# Side-chain swaps in a minibinder against a Timema SAM domain-containing protein

The site on this SAM domain-containing protein from Timema posed a problem of mixed chemistry. Its largely helical surface set aromatic and aliphatic side chains among amides and charges, so a binder had to cover nonpolar patches without stranding polar groups away from water.

Target sequence: MEPDSSTSELKRKPYPAFLRQPDGLNASQKELFLWAKHSYYLNKSVQRALSWGNPSSWSVLDVAKFVATIPGCELKAYIFIQEEIDGETFLMMAQSDLVKLMGFKLGPAVKIYNSIVLLRMKWNV

Starting binder, an 88-residue minibinder: SNKTLKQQRTFIIPKEQKDKMLDTVDEFIKIATDDPDIPKPPFKLDGVTTVTHTNGDTETKITVIIKFNKKTKTYKITITLEQTLLDN

Computed backbone of the complex, before any changes:
Amino acid sequence: MEPDSSTSELKRKPYPAFLRQPDGLNASQKELFLWAKHSYYLNKSVQRALSWGNPSSWSVLDVAKFVATIPGCELKAYIFIQEEIDGETFLMMAQSDLVKLMGFKLGPAVKIYNSIVLLRMKWNV
Amino acid sequence: SNKTLKQQRTFIIPKEQKDKMLDTVDEFIKIATDDPDIPKPPFKLDGVTTVTHTNGDTETKITVIIKFNKKTKTYKITITLEQTLLDN
């Protein structure tokens, strides 16, 4: 009946301690840690957004707000406002739409598309 | 298909860096499963290790394939992350 592991490391911090990159990592370790961190935050962005209601009903501003929560996409969220992308349109977008039509670099485009896939998985019952 | 999101990356690691890299893979697993208490898997240094974990309505499967190249004295580590959202 003890709150296991709750006493110590992760409580009361703005980020979980295990997400902070240690010092002295080589290049491959840094790349792996960065991938872990981006995957973690992408999933948290999607999980948080599930509380906003059905993404197909999101306004243009809701879509932009969601994109702004994705690491590395914060400064690109305004493009969704400019292109008037609402929730229905957002959920139908392919990765190629992000790159070819909206001018995203491949990195951000992959992250945004992965978030769309995760949203579809939850709501495409 | 639409029920599983899959990501994969491959790393080439000098033999001397293997233990530190596997510690980082352990950290990756804890982060990806959102469970800091998940035990470190017994990685197979010339084989396949798979971790499957469910946290709430998300199933996370991590596959770590490790191969050693005697000629170059390097480990090739391929990590596959698969995430599936479960319905209740």

All structures were computed, and every statement about binding is a prediction from a modelled interface rather than a measurement.

In the starting model, the binder's first helix lay against target Phe18 and the stretch from Ser28 to Tyr40. Its first and fourth strands flanked target Trp35 and reached toward a second helical patch, from Asn114 to Lys122. A script chose the swaps, all in the binder, and applied them to the best design so far, called the baseline.

## Thr24Asn + Phe28Ile

In the binder's helix, Thr24 hydrogen-bonded to target Gln29 and rested against it and Leu32, while Phe28 met target Leu32, Trp35 and Ala36. The predicted effect of the pair on binding, judged against the baseline, was a large reduction. No reliable bound arrangement emerged. Lost nonpolar coverage of Leu32 was a plausible cause, but neither swap could be blamed individually.

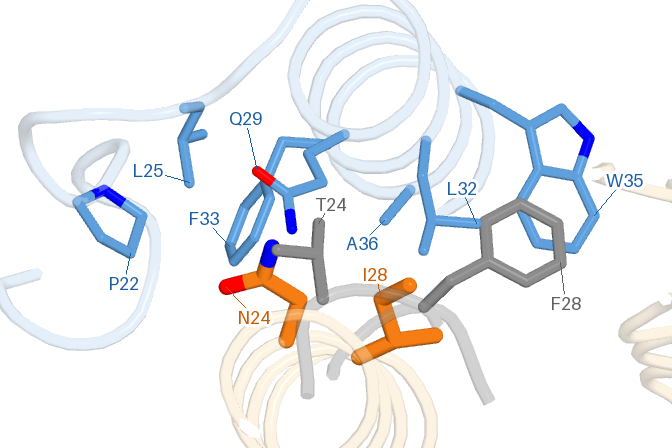
Thr24Asn + Phe28Ile near target Gln29, Leu32, Trp35 and Ala36, with old side chains gray, new ones orange and target residues blue. Only one of the repeated predictions is pictured each time, with dashes for its possible hydrogen bonds; a bond that most other predictions lack is treated as absent in the text.

## Arg9Gly

Arg9, on the binder's first strand, formed a salt bridge with target Glu31 and lay against Trp35. In the model, Arg9Gly rendered the binder less potent than the baseline. Glycine only grazed Trp35, and binder Leu81 lost its contact with that ring, although binder Phe11 gained one. Removing the side chain probably cost both charge pairing and cover for the indole.

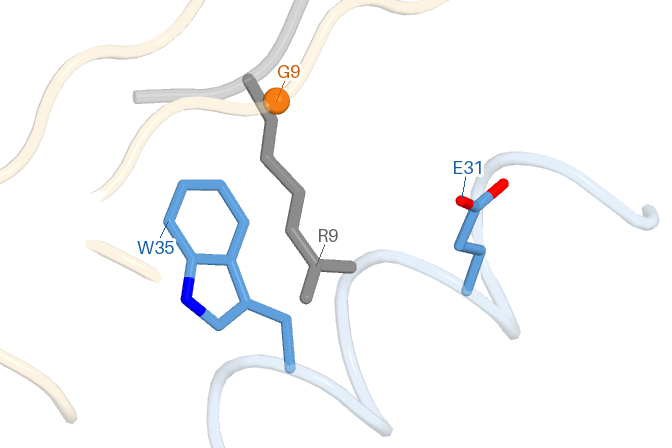
Arg9Gly beside target Glu31 and Trp35.

## Ile13Val + Glu27Leu

Binder Ile13, on the first strand, brushed target Ser28, and Glu27, in the helix, made only glancing contact with target Phe18. Bearing both swaps, the binder was predicted to bind more strongly, and this design became the baseline. Val13 had no persistent partner, whereas Leu27 settled against target Phe18, Pro22 and Phe33. Replacing a carboxylate with hydrocarbon beside this nonpolar cluster was the likelier source of the gain, though neither swap was tested alone. The gain came despite lost hydrogen bonds to target Gln29 from binder Thr24 and the Lys20 backbone, and a lost contact between binder Met21 and target Ser28.

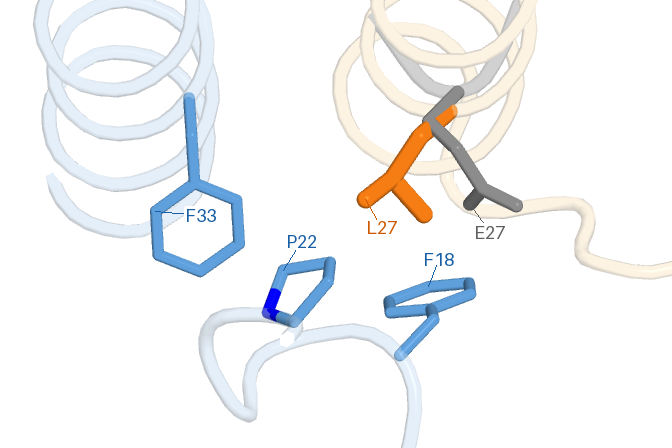
Glu27Leu beside target Phe18, Pro22 and Phe33.

## Phe11His + Gln83Met

Binder Phe11, on the first strand, covered target Ser28, Glu31 and Leu32; Gln83, on the fourth, hydrogen-bonded to target Asn43. Set against the baseline, the variant's computed binding was inferior. His11 scarcely reached the former partners, and Met83 touched Asn43 without a hydrogen bond. Binder Leu5 also left target Asn114, Val117 and Leu118, while new contacts formed with target Leu50 and Lys122. Either the more polar ring or the missing amide could have been responsible.

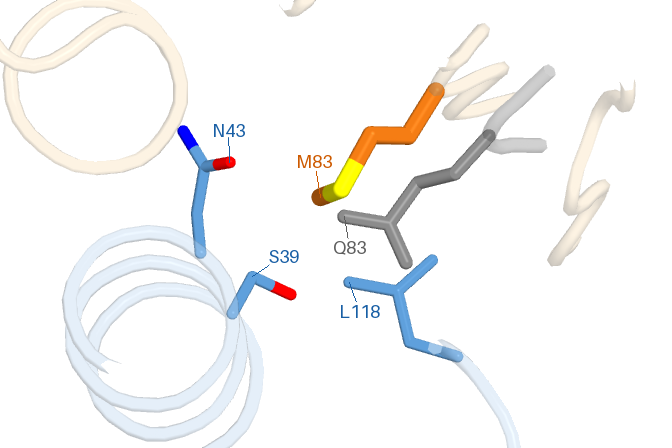
Gln83Met near target Ser39, Asn43 and Leu118.

## Phe28His

The ring of binder Phe28 lay on target Leu32, Trp35 and Ala36. With histidine introduced, the predicted verdict was severe impairment, and the baseline stood. The complex could not be modelled with confidence. A smaller, polar imidazole presumably made a poor substitute on a surface that offered mostly hydrocarbon.

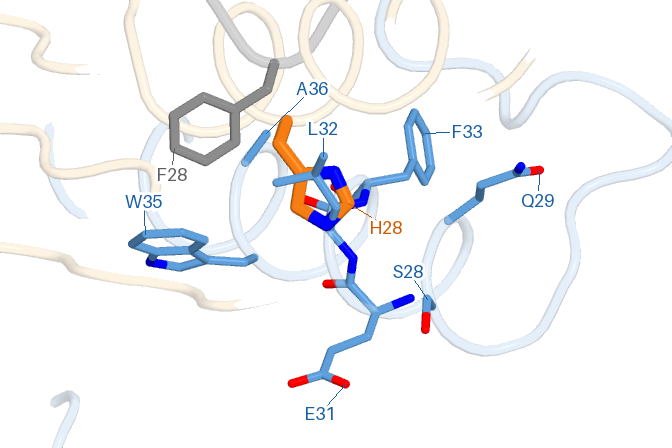
Phe28His, laid onto the earlier design's pose, near target Leu32, Trp35 and Ala36.

## Leu27Met

Leu27, in the binder's helix, contacted target Phe18, Pro22 and Phe33. The computed effect of Leu27Met on binding was neutral, so leucine stayed. Met27 kept Pro22 and Phe33 but not Phe18, while the hydrogen bonds to target Gln29 and the contact with Ser28 returned. These changes may have offset each other, with either nonpolar side chain serving adequately.

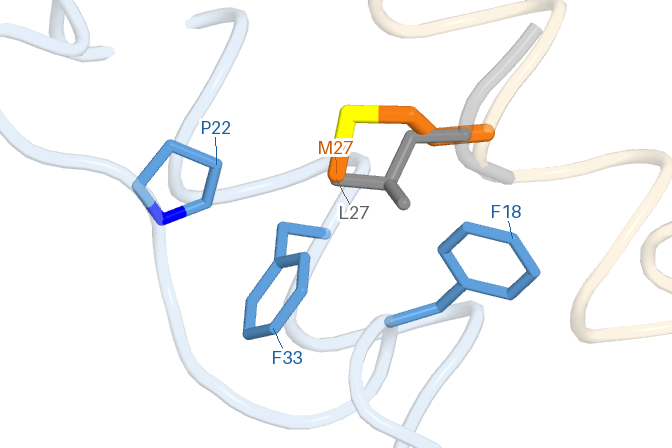
Leu27Met beside target Phe18, Pro22 and Phe33.

## Gln8Asp

Gln8, on the binder's first strand, only skimmed target Trp35. Gln8Asp left the binder about as potent as the baseline in the prediction and was not kept. Asp8 was equally peripheral. Because neighboring side chains on a strand point opposite ways, this one probably faced away from the surface engaged by binder Gln7 and Arg9.

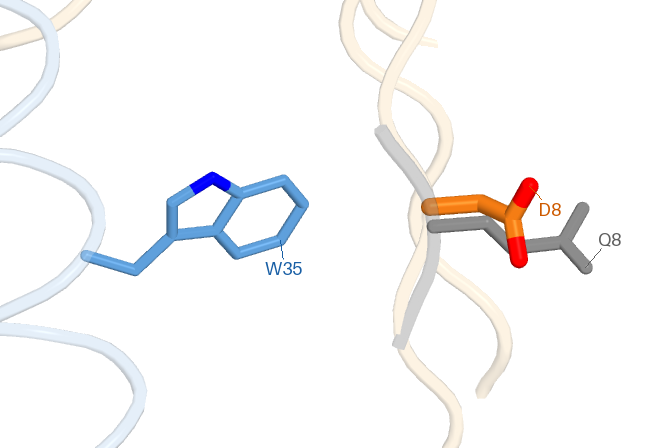
Gln8Asp near target Trp35.

## Thr24Asp + Leu81Tyr

In the baseline, binder Thr24 rested on target Gln29 and Leu32, and Leu81, on the fourth strand, touched target Trp35. Carrying these swaps, the binder was expected to bind far less strongly. Asp24 hydrogen-bonded to Gln29 but lost Leu32; Tyr81 retained Trp35 and hydrogen-bonded to target Asn43. Binder Thr58 also bonded to target Lys122. The added hydrogen bonds apparently could not pay for a charge near Leu32, a bulkier ring near Trp35, or both.

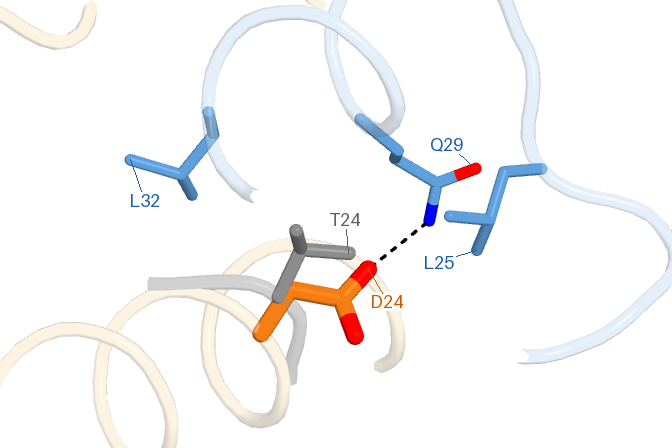
Thr24Asp near target Leu25, Gln29 and Leu32.

## Gln17Leu

Gln17, in the binder's helix, hydrogen-bonded to Asn26 in a target loop. The variant's predicted binding was practically indistinguishable from that of the baseline, which was retained. Leu17 hardly met Asn26, but the bonds to target Gln29 and the Ser28 contact reappeared. Polar contacts along this edge seemed interchangeable, perhaps because water competed for them.

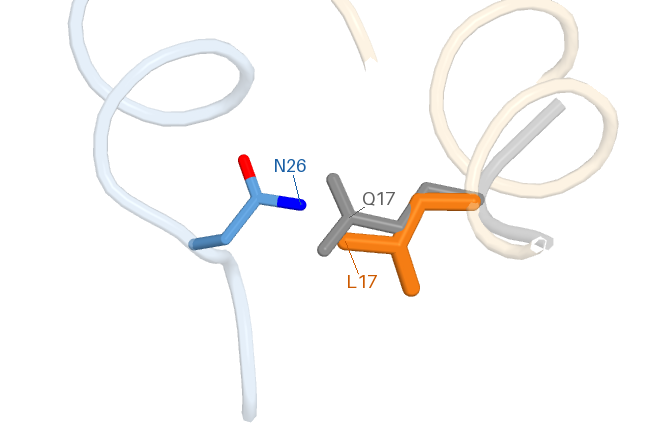
Gln17Leu beside target Asn26.

## Ile31Lys

Ile31, in the binder's helix, nestled among target Phe18, Leu19, Phe33, Ala36 and Tyr40. With lysine introduced, the model's verdict was a large impairment. Lys31 kept only Phe18 and Ala36. Binder Leu27 lost target Pro22, and Leu5 lost target Asn114 and Val117, despite gains at target Ser28, Gln29 and Tyr40. A long, charged side chain probably matched neither the shape nor the chemistry of this hydrophobic pocket.

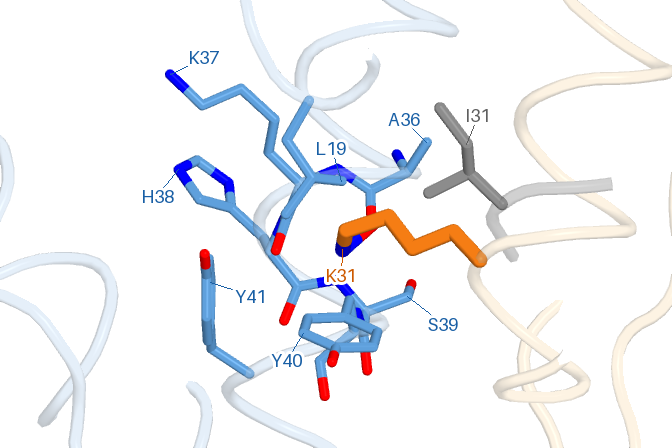
Ile31Lys near target Leu19, Ala36, Lys37 and Tyr40.

## Lys3Arg + Phe11Ala

On the binder's first strand, Lys3 grazed target Met121, and Phe11 covered target Ser28, Glu31 and Leu32. The predicted effect on binding, relative to the baseline, was a steep reduction. No dependable placement was found. Lys3Arg conserved a peripheral charge, so loss of the ring was the more plausible cause, consistent with the earlier histidine variant, although neither design isolated position 11.

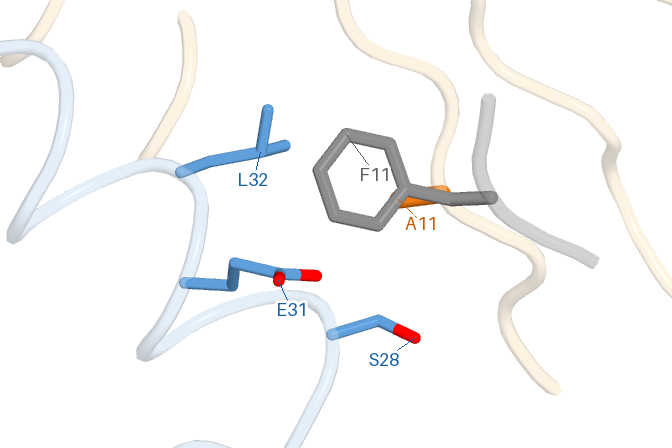
Phe11Ala beside target Ser28, Glu31 and Leu32.

## Arg9Tyr

Binder Arg9 still paired with target Glu31 and lay along Trp35. Arg9Tyr made the binder much less potent in the prediction, and its position on the target became uncertain. Like glycine, tyrosine could not form the salt bridge. Its heavier penalty suggested that a rigid ring also fitted badly where a flexible chain had run.

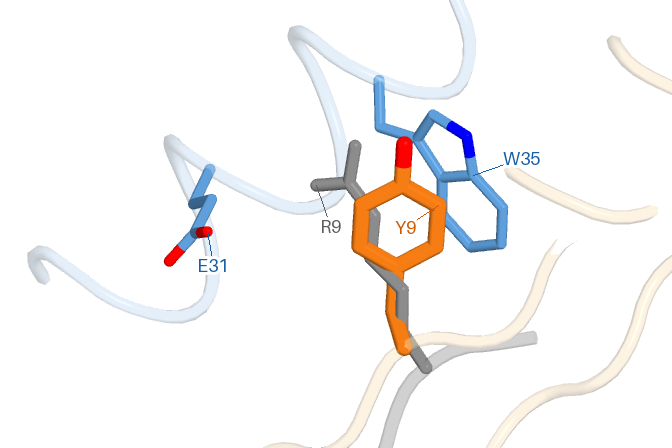
Arg9Tyr beside target Glu31 and Trp35.

## Phe28Ile

Binder Phe28, still against target Leu32, Trp35 and Ala36, was now changed to isoleucine alone. With this swap, the binder was computed to bind far less strongly than the baseline. Again no credible complex formed, so this swap could have sufficed to explain the first design's result. Taken with histidine, it implied that neither hydrophobicity nor aromaticity alone was enough: the site seemed to require a broad, nonpolar ring.

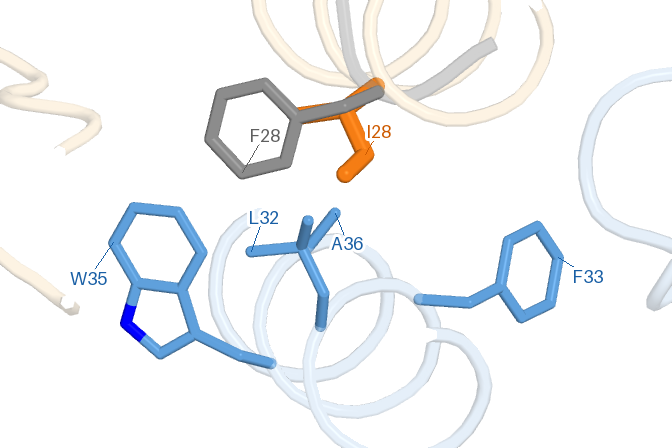
Phe28Ile near target Leu32, Phe33, Trp35 and Ala36.

## Gln83Glu

Gln83, on the binder's fourth strand, hydrogen-bonded to target Asn43. Compared with the baseline, the variant's modelled binding was superior, and Glu83 was carried forward. It preserved the bond to Asn43, and binder Thr58 gained one to target Lys122. A carboxylate may have accepted the asparagine's hydrogen bond more strongly, whereas the methionine tried earlier had formed none. The contacts did not settle the cause.

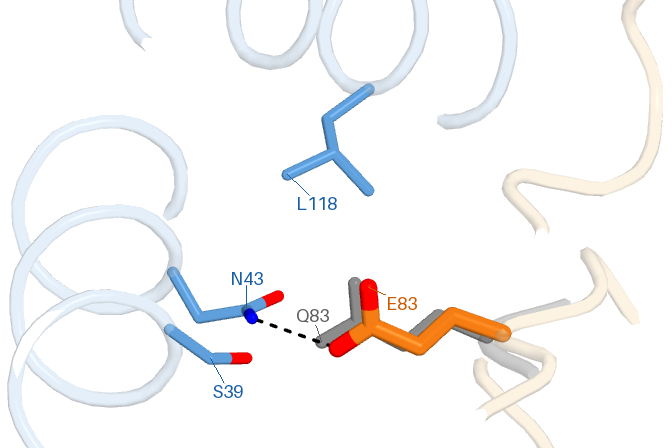
Gln83Glu near target Ser39, Asn43 and Leu118.

## Leu5Ile + Asp35Gly

Leu5, on the binder's first strand, lay against target Asn114, Val117 and Leu118, while Asp35, in a binder loop, brushed target Phe18. With both swaps introduced, the predicted verdict was impairment. Ile5 kept the same partners, Gly35 had no lasting contact, and the bond from binder Thr58 to target Lys122 disappeared. Altered branching or a looser loop might have contributed, but the two could not be separated.

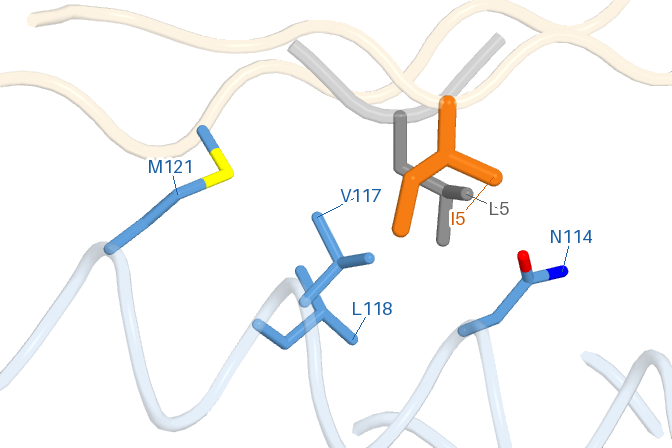
Leu5Ile near target Asn114, Val117, Leu118 and Met121.

## Ile31Phe

Binder Ile31 occupied the pocket lined by target Phe18, Leu19, Phe33, Ala36 and Tyr40. The computed effect of phenylalanine on binding was a large reduction. The ring reached target Pro14 and Tyr15 but lost Leu19 and Phe33. Binder Asp34 no longer lay against target Tyr40, though Met21 regained target Ser28. Since lysine had also lost Leu19 and Phe33, the pocket appeared to select for a compact aliphatic shape.

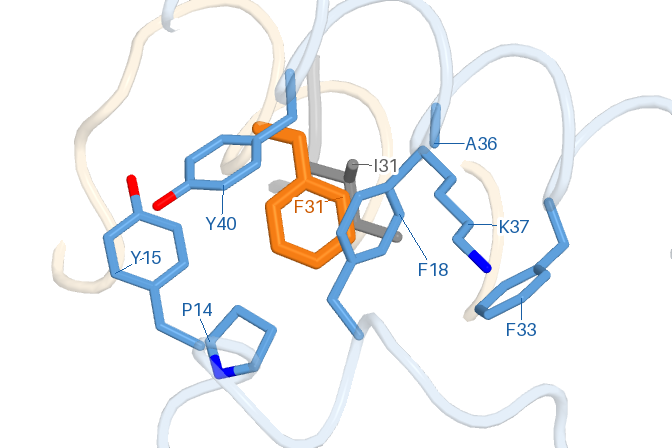
Ile31Phe among target Pro14, Tyr15, Phe18, Phe33, Ala36 and Tyr40.

## Met21Gly

Met21, in the binder's helix, leaned on target Gln29 and Leu32. Met21Gly rendered the modelled binder far less potent than the baseline. Gly21 made only faint contact with Gln29. Binder Val25 lost target Leu32 and Arg9 lost its salt bridge to target Glu31, although Phe11 gained target Trp35. Glycine probably left a cavity and may also have destabilized the helix.

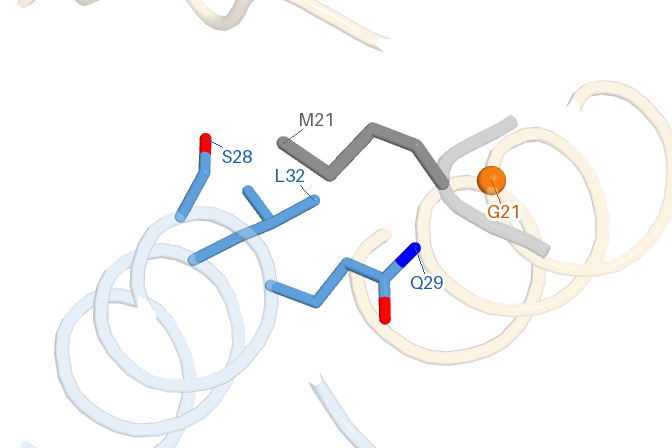
Met21Gly beside target Ser28, Gln29 and Leu32.

## Leu85Gln

Leu85, on the binder's fourth strand, touched target Met121 in the baseline. Bearing glutamine, the binder was predicted to bind more strongly, and the swap was kept. Gln85 lay against both Met121 and Lys122, and binder Met21 recovered target Ser28. An amide may have suited this charged edge better than leucine, although no new hydrogen bond appeared.

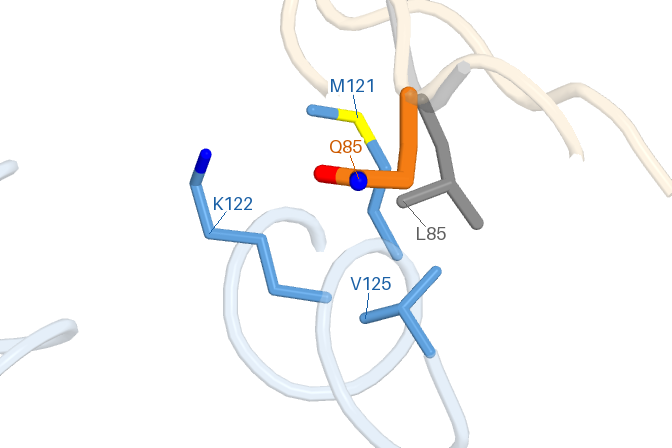
Leu85Gln near target Met121, Lys122 and Val125.

## The resulting binder

The best design overall combined Ile13Val + Glu27Leu + Gln83Glu + Leu85Gln. Its interface was modelled with confidence, and its predicted binding was far better than that of the starting design.

Final sequence: SNKTLKQQRTFIVPKEQKDKMLDTVDLFIKIATDDPDIPKPPFKLDGVTTVTHTNGDTETKITVIIKFNKKTKTYKITITLEETQLDN

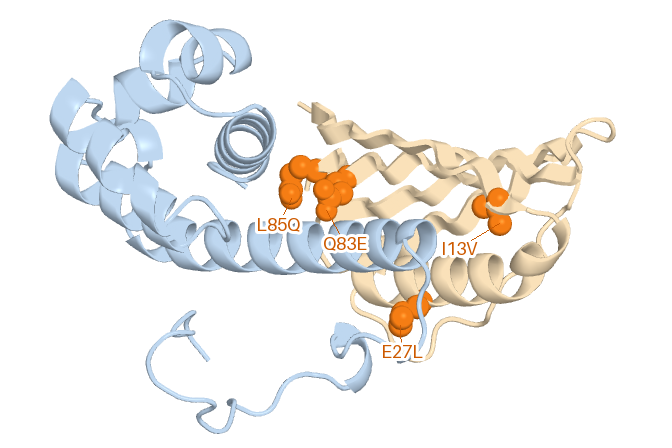
The final complex, with the target pale blue, the binder pale orange and side chains that differ from the start as orange spheres.

## What the predictions favored

The predictions favored a closely fitted nonpolar core on the binder's helix: phenylalanine at 28 over target Leu32, Trp35 and Ala36, isoleucine at 31 in the pocket beside target Phe18 and Phe33, and methionine at 21 against target Leu32. Leucine or methionine suited position 27. Paired swaps gave weaker support for keeping binder Phe11, Thr24, Leu81 and Leu5.

Around this core, the models preferred arginine at 9 for target Glu31, glutamate at 83 for target Asn43, and glutamine at 85 beside target Met121 and Lys122. Binder positions 8 and 17 tolerated the changes tried. The swaps to avoid put polarity or charge into the core, altered its side-chain shapes, or stripped a contacting residue to glycine; extra hydrogen bonds did not rescue designs in which that packing was lost.